User: The target is a DUF2769 domain-containing protein from Methanosarcinales.

Target sequence: MPVEDTKDNLNICMDYCGTCPSLPFPTNPMLFCARGSSPEKIEKKGCKCPTCPVHEKHKLKGFYFCDSGKAP

Starting nanobody, numbered sequentially along the chain: QVQLQESGGGLVQAGGSLRLSCAASGTISDINLMGWYRQAPGKEREFVATISYRGVTRYADSVKGRFTISRDNAKNTVYLQMNSLKPEDTAVYYCAVYDVGVGPHYRDYDYWGQGTQVTVSS

The predicted pose of the binder on its target:
């Protein structure tokens, strides 16, 4: 189930990925599970995906989409 | 075209407090992050704090419990209350805004202020 690139999902993402310890600030593109990976190198210092409502709603497998790209 | 204006820096004695403000002018969406970074002489710019539009915060470990980030969405202004200041907090503090677009031709933007000097004397 692909994640939709919507305002609602972006708002959720700003609270989770936007405040994630693994992401530099500012970050690009945000909503990585819908939009693709960050062009910036990611140091994996923890991930908020396990608690993210978008992750739960779409029953995504995996995390660190900022590194790996869009969720299938 | 977003412009950021920091204010509130200055010289303060160790243990003292300062409150930084940063007002964003121009048009930004209600999908953004605001935050503060700092850079001491001879060092790389480092993260201090960030706050989402809905008020979710994150702090660098070195400032947790001493600094508080807040924002006023009606004024597009972010604040950094700095308490219990230490000489190692001495740096130029930069306001930053990351304004995320929505739609088929979205453009993600990052905006930076010119910085405000904070000096903490021992």
């Amino acid at each position: 189930m692909p994640v939709e690139d919507t305002k609602d999902n972006l708002n959720i993402c700003m609270d989770y990925c936007g405040t994630c310890p693994s992401l530099p600030f500012p970050t690009n593109p945000m909503l990585f599970c819908a939009r693709g990976s960050s062009p910036e190198k990611i140091e994996k210092k923890g991930c908020k995906c396990p608690t993210c409502p978008v992750h739960e709603k779409h029953k995504l497998k995996g995390f660190y989409f900022c590194d790996s790209g869009k969720a299938p | 075209q977003v412009q950021l204006q920091e204010s509130g820096g200055g010289l303060v004695q160790a243990g003292g407090s300062l409150r930084l403000s940063c007002a964003a002018s121009g048009t930004i969406s209600d999908i953004n992050l605001m935050g503060w970074y700092r850079q001491a002489p001879g060092k790389e710019r480092e993260f201090v704090a960030t706050i989402s539009y809905r008020g979710v915060t994150r702090y660098a470990d070195s400032v947790k419990g001493r600094f508080t980030i807040s924002r006023d969405n009606a004024k597009n202004t972010v604040y950094l209350q700095m308490n219990s200041l230490k000489p190692e907090d001495t740096a130029v503090y930069y306001c930053a805004v990351y304004d995320v677009g929505v739609g088929p031709h979205y453009r993600d933007y990052d905006y930076w202020g010119q910085g405000t000097q904070v000096t903490v004397s021992s």

Model: All structures and binding effects discussed here are computed predictions, not laboratory measurements.

User: In the first round, does the nanobody swap D110Y compromise recognition of the target?

Model: No, predicted recognition improves, and this design becomes the incumbent. In CDR3, Asp110 only grazes the target's Pro26. Tyr110 lies against target Phe25, Pro26 and Thr27 and hydrogen-bonds to the Thr27 backbone, so a ring with a polar tip seems to suit this loop. CDR1 also rearranges, with Asp30 and Asn32 gaining contacts as Ile31 loses its own.

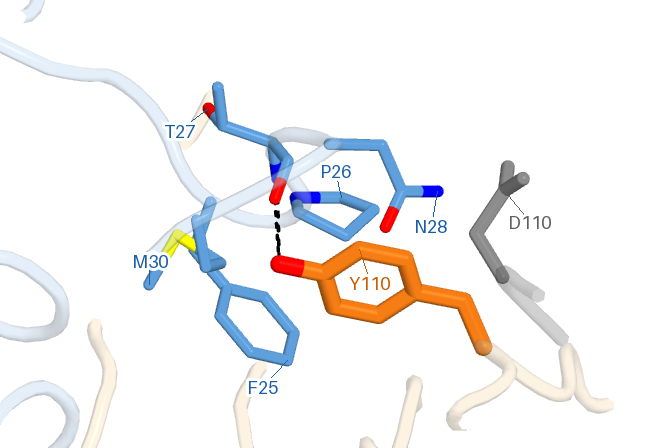
D110Y beside target Phe25, Pro26 and Thr27, with the old side chain gray, the new one orange and target residues blue. Only one of the repeated predictions is pictured each time, with dashes for its possible hydrogen bonds; the text goes by what most predictions agree on, which may be fewer bonds.

User: Claim: Y110L binds better than the incumbent. Agree or disagree?

Model: Disagree; it is predicted to bind worse, so Tyr110 stays. Leucine lacks the flat ring and hydroxyl that tyrosine offers the target's Phe25 to Thr27. That may explain the loss, but the variant has no reliable modelled placement to check.

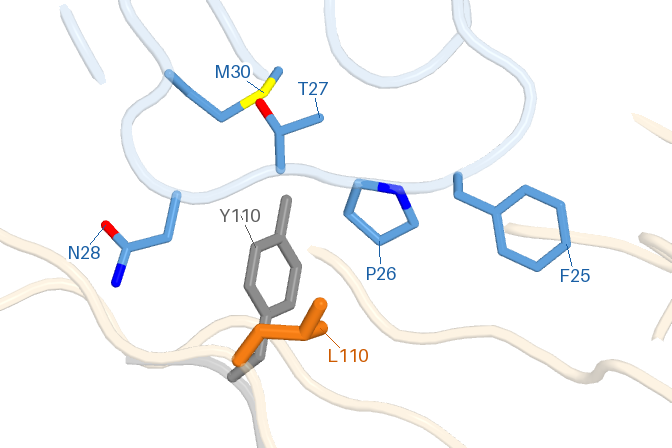
Y110L with target Phe25, Pro26 and Thr27.

User: Would one anticipate M34W to bind less well than the incumbent?

Model: Yes, weaker binding is predicted, and Met34 stays. This CDR1 methionine brushes the target's Phe25, while tryptophan finds no lasting contact. CDR1 reverts to touching the target through Ile31, so the extra bulk may act by disturbing the loop.

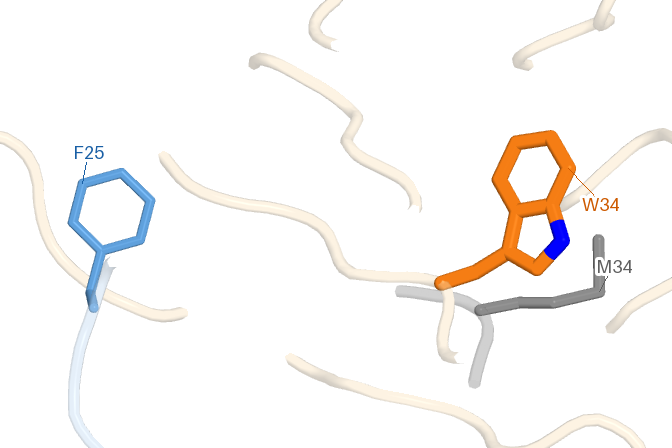
M34W with target Phe25.

User: Describe the predicted binding consequence of V97T.

Model: Decline. Val97 in CDR3 has no consistent contact with the target, and the threonine variant cannot be placed with confidence, so contacts don't explain this result. Valine stays.

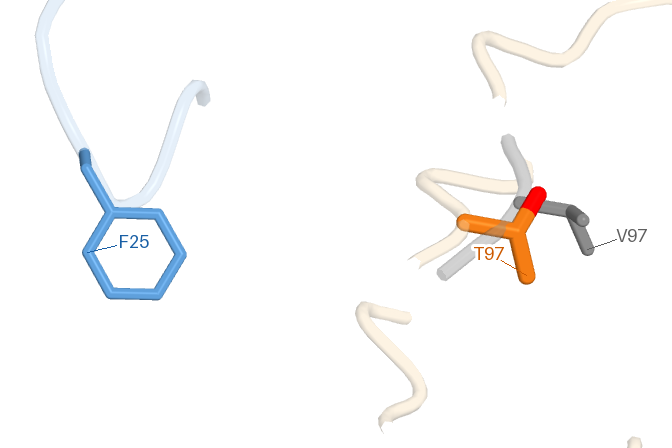
V97T with target Phe25.

User: Rate D108N: helps, hurts, or neutral?

Model: It helps in the prediction and joins the incumbent. Asp108 in CDR3 only skims the target's Asn28 and Pro29, whereas Asn108 hydrogen-bonds to Asn28 and the Pro29 backbone. An amide can donate hydrogen bonds where a carboxylate cannot, which plausibly matters here. The pose also shifts, and Ile31 regains its contacts at the expense of Asp30 and Asn32, so the gain may not be purely local.

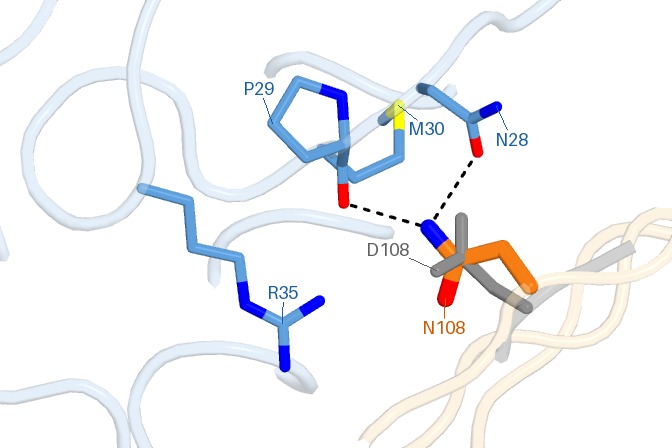
D108N near target Asn28 and Pro29, with the old binder laid onto the new pose.

User: Should N32S be considered a downgrade from the incumbent?

Model: Yes, a predicted downgrade, so it is set aside. Asn32 in CDR1 lightly touches the target's Met14, and the shorter serine makes no stable contact. The nanobody's Ile31 also loses Met14, though it and Arg54 pick up target Asn11. Poorer coverage of Met14 may be the cost.

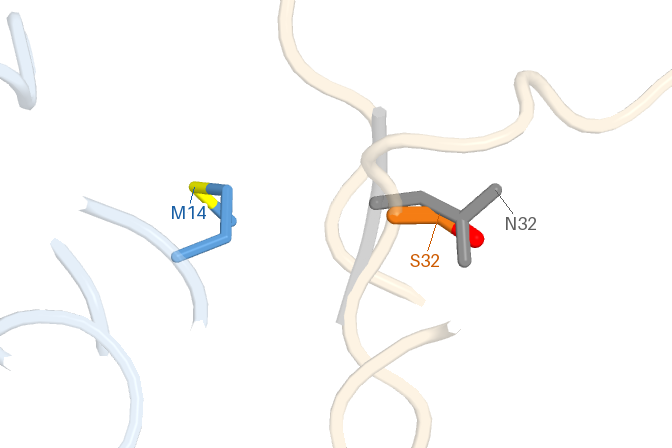
N32S with target Met14.

User: Does S29D compromise recognition?

Model: Yes, predicted recognition suffers, and Ser29 stays. Neither side chain at this CDR1 position keeps in touch with the target, so the contacts offer no explanation.

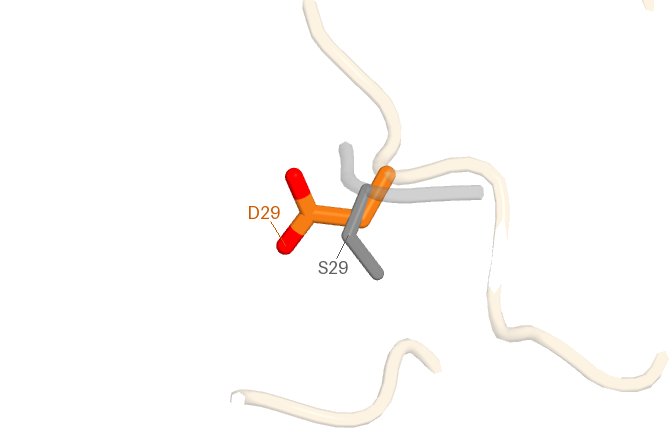
S29D, with no target residue close enough to be drawn.

User: Claim: Y98W is a better binder than the incumbent. Agree or disagree?

Model: Disagree; computed binding is worse, so tyrosine remains. Tyr98 in CDR3 nestles against the target's Pro26, Thr27 and Met30, and hydrogen-bonds to the Thr27 backbone and to both backbone and side chain of Asn28. Tryptophan keeps only Pro26, probably because the larger ring system cannot reproduce that polar fit. Ile31 loses its contacts too, and scattered gains elsewhere don't appear to compensate.

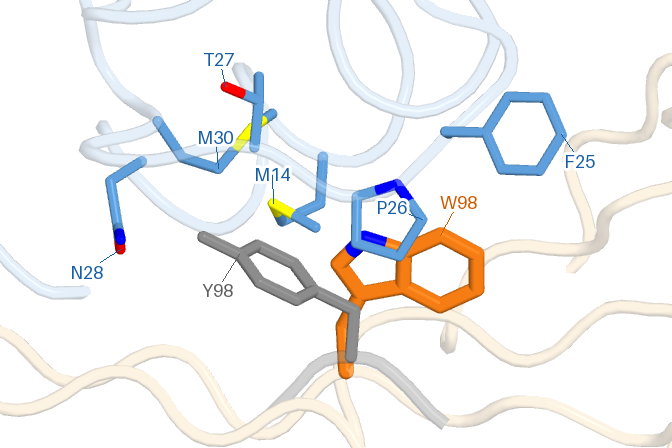
Y98W with target Pro26, Thr27, Asn28 and Met30.

User: Would one anticipate weaker binding from S52R?

Model: Yes, much weaker binding is predicted, and serine is kept. Ser52 in CDR2 hydrogen-bonds to the target's Asp15. Arginine might seem a natural partner for that acid, but the variant has no dependable pose. Perhaps there is room for only a small side chain.

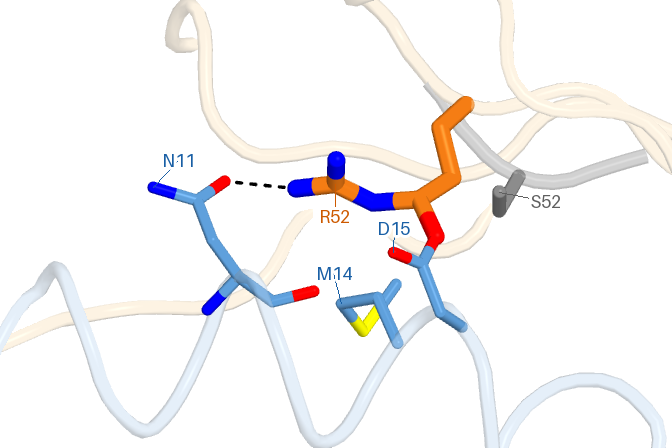
S52R with target Asn11, Met14 and Asp15.

User: What is the predicted consequence of R58I?

Model: Improvement. It is carried forward. Both side chains at this CDR2 position rest against the target's Thr19, Cys20 and Pro21. Arginine forms no salt bridge there, so isoleucine probably covers the same largely nonpolar patch without bringing an unpaired charge. Elsewhere, the nanobody's Arg54 gains a hydrogen bond to the target's Asn11 backbone, and its Thr50 loses Thr19.

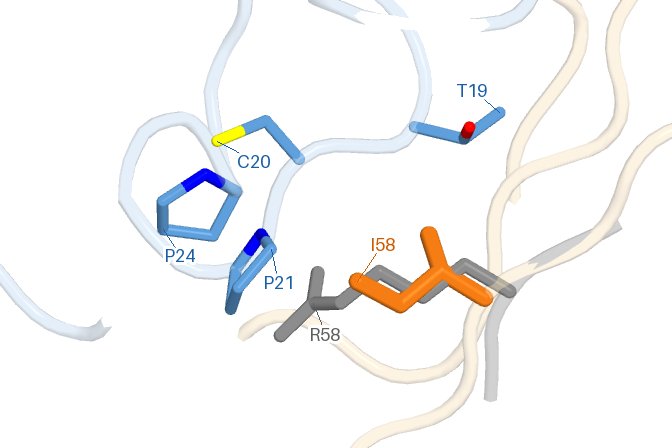
R58I with target Thr19, Cys20 and Pro21.

User: Rate I31S/N32S/V102S: helps, hurts, or neutral?

Model: The set is predicted to help, and all three swaps enter the incumbent. In CDR1, Ile31 leans on the target's Lys7, Leu10 and Met14; Ser31 keeps Leu10 and hydrogen-bonds to Lys7 and Asn11. Ser32 grazes Met14 as asparagine does, and Ser102 in CDR3 keeps valine's contact with Lys7. The nanobody's Tyr106 loses target Pro29. The new hydrogen bonds are an appealing explanation, but no swap can be credited separately, and N32S alone is unfavorable in the earlier background.

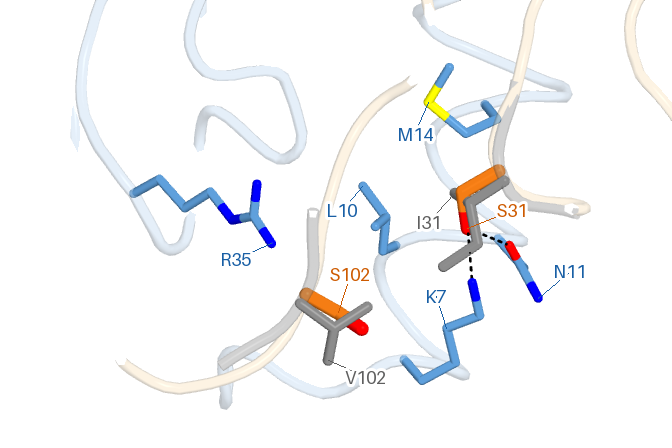
I31S/V102S with target Lys7, Leu10, Asn11 and Met14.

User: Should Y98K count as a downgrade from the incumbent?

Model: Yes, a large predicted downgrade, so Tyr98 stays. Lysine still lies along the target's Pro26, Thr27 and Met30, adds Phe25 and keeps the Thr27 backbone bond. Like tryptophan, though, it loses the hydrogen bonds to Asn28, which suggests those matter. The nanobody's Leu33 also loses target Pro26, and Tyr110 loses the hydrogen bond it now makes to that residue's backbone.

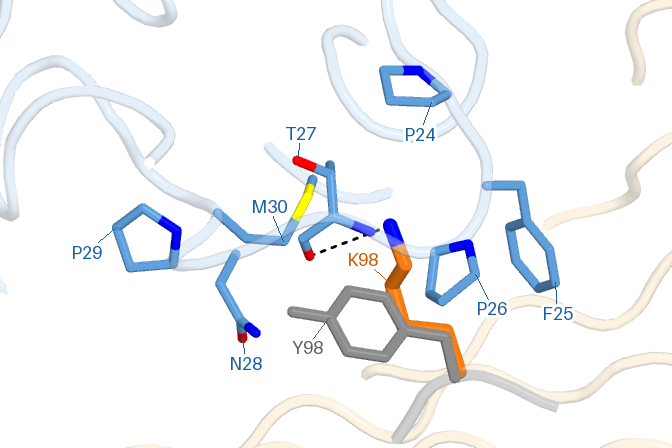
Y98K with target Phe25, Pro26, Thr27, Asn28 and Met30.

User: Does T50I/S52N/Y106F compromise recognition?

Model: Yes, severely in the prediction, and none of these is kept. In the incumbent's CDR2, Thr50 brushes the target's Gly18 and Pro24 while Ser52 bonds to Asp15; in CDR3, Tyr106 lies against target Arg35. The variant cannot be reliably positioned, and blame cannot be divided. Enlarging Ser52 is one suspect, given the arginine result.

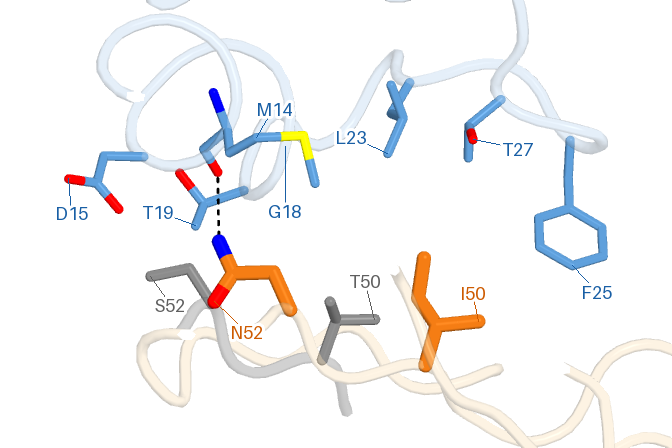
T50I/S52N with target Asp15, Gly18 and Thr19.

User: Claim: N108T binds better than the incumbent. Agree or disagree?

Model: Disagree; it is expected to bind far worse, so Asn108 remains. Threonine still hydrogen-bonds to the target's Asn28 but no longer to the Pro29 backbone. Aspartate also lacks that bond, so this site seems to need the amide's reach and donor group. The nanobody's Val100 loses target Met30 as well, while Tyr98 gains Met14.

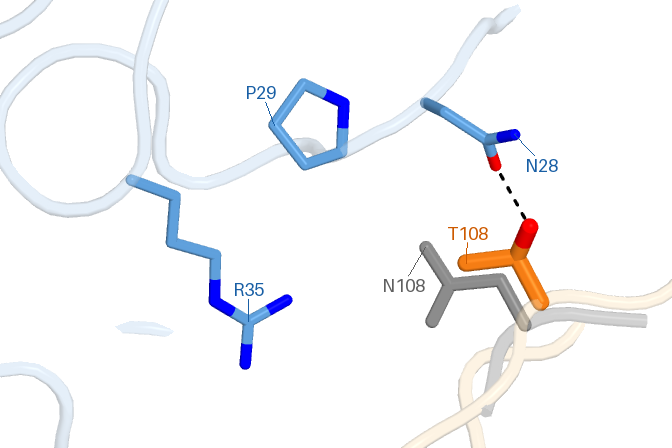
N108T with target Asn28, Pro29 and Arg35.

User: Would one anticipate S102G to bind less well?

Model: Yes, far weaker binding is predicted, and serine stays. Ser102, like valine before it, touches the target's Lys7. Glycine gives that up and merely skims target Leu10 and Arg35, although Tyr106 and Asn108 gain some contact. Placing another glycine beside the nanobody's Gly101 may also make CDR3 too floppy.

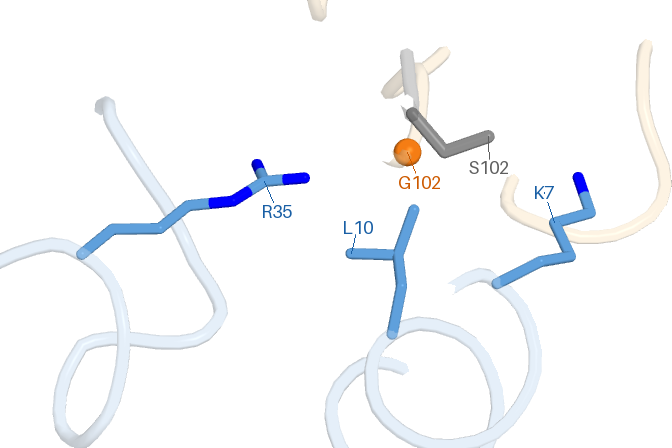
S102G with target Lys7, Leu10 and Arg35.

User: Describe the predicted consequence of I58T.

Model: Decline. Ile58 is retained. Threonine stays against the target's Thr19 and adds a hydrogen bond to its backbone, but loses Cys20 and Pro21, which isoleucine and arginine both reach. Covering the patch appears to be worth more than the new bond.

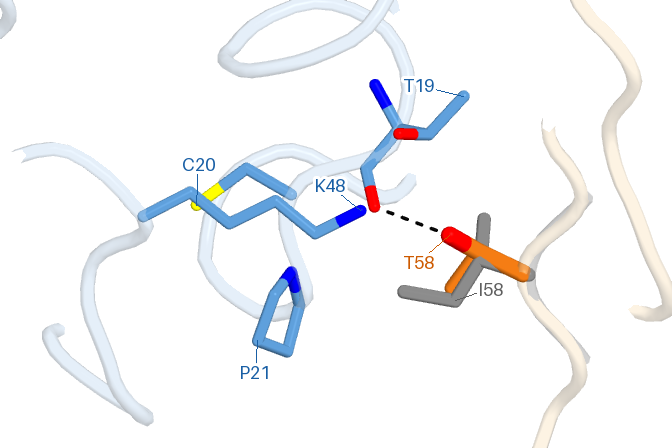
I58T with target Thr19, Cys20 and Pro21.

User: Which design is best overall?

Model: The incumbent carrying I31S/N32S/R58I/V102S/D108N/D110Y. It is predicted to bind far better than the starting nanobody, and its interface is modelled with confidence.

Final sequence: QVQLQESGGGLVQAGGSLRLSCAASGTISDSSLMGWYRQAPGKEREFVATISYRGVTIYADSVKGRFTISRDNAKNTVYLQMNSLKPEDTAVYYCAVYDVGSGPHYRNYYYWGQGTQVTVSS

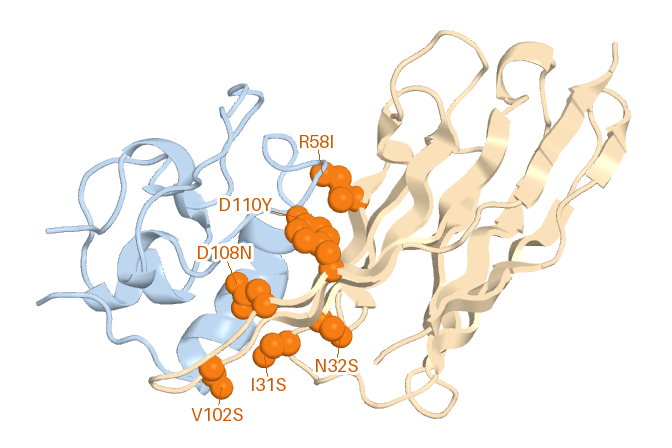
The whole final complex, with the target pale blue, the binder pale orange and side chains that differ from the start as orange spheres.

User: What does this target want from a binder?

Model: Along the target's loop from Pro24 to Met30, the predictions favor aromatic rings and well-placed neutral hydrogen bonders. The nanobody supplies Tyr98 for Thr27 and Asn28, Tyr110 for Pro26, and Asn108 for Asn28 and the Pro29 backbone. Its framework Tyr37, Phe47 and Trp112 cover Pro24 and Phe25.

On the target's helical face, the favored design pairs polar with polar: Asp30 and Ser31 meet Lys7, Ser31 also meets Asn11, and a small Ser52 joins Arg54 at Asp15. Position 102 seems to need a side chain that reaches Lys7, while Gly101 and Tyr106 engage target Arg35. Nonpolar side chains cover the rest, with Leu33 and Val100 on target Met14, and Ile58 across Thr19, Cys20 and Pro21.

In the nanobody, the predictions disfavor tryptophan or lysine at 98, aspartate or threonine at 108, aspartate or leucine at 110, bulk at 52, glycine at 102, and a charged or short polar residue at 58. Even Ser29, Met34 and Val97, which contribute little or no direct contact, fare better left alone than with the swaps tried.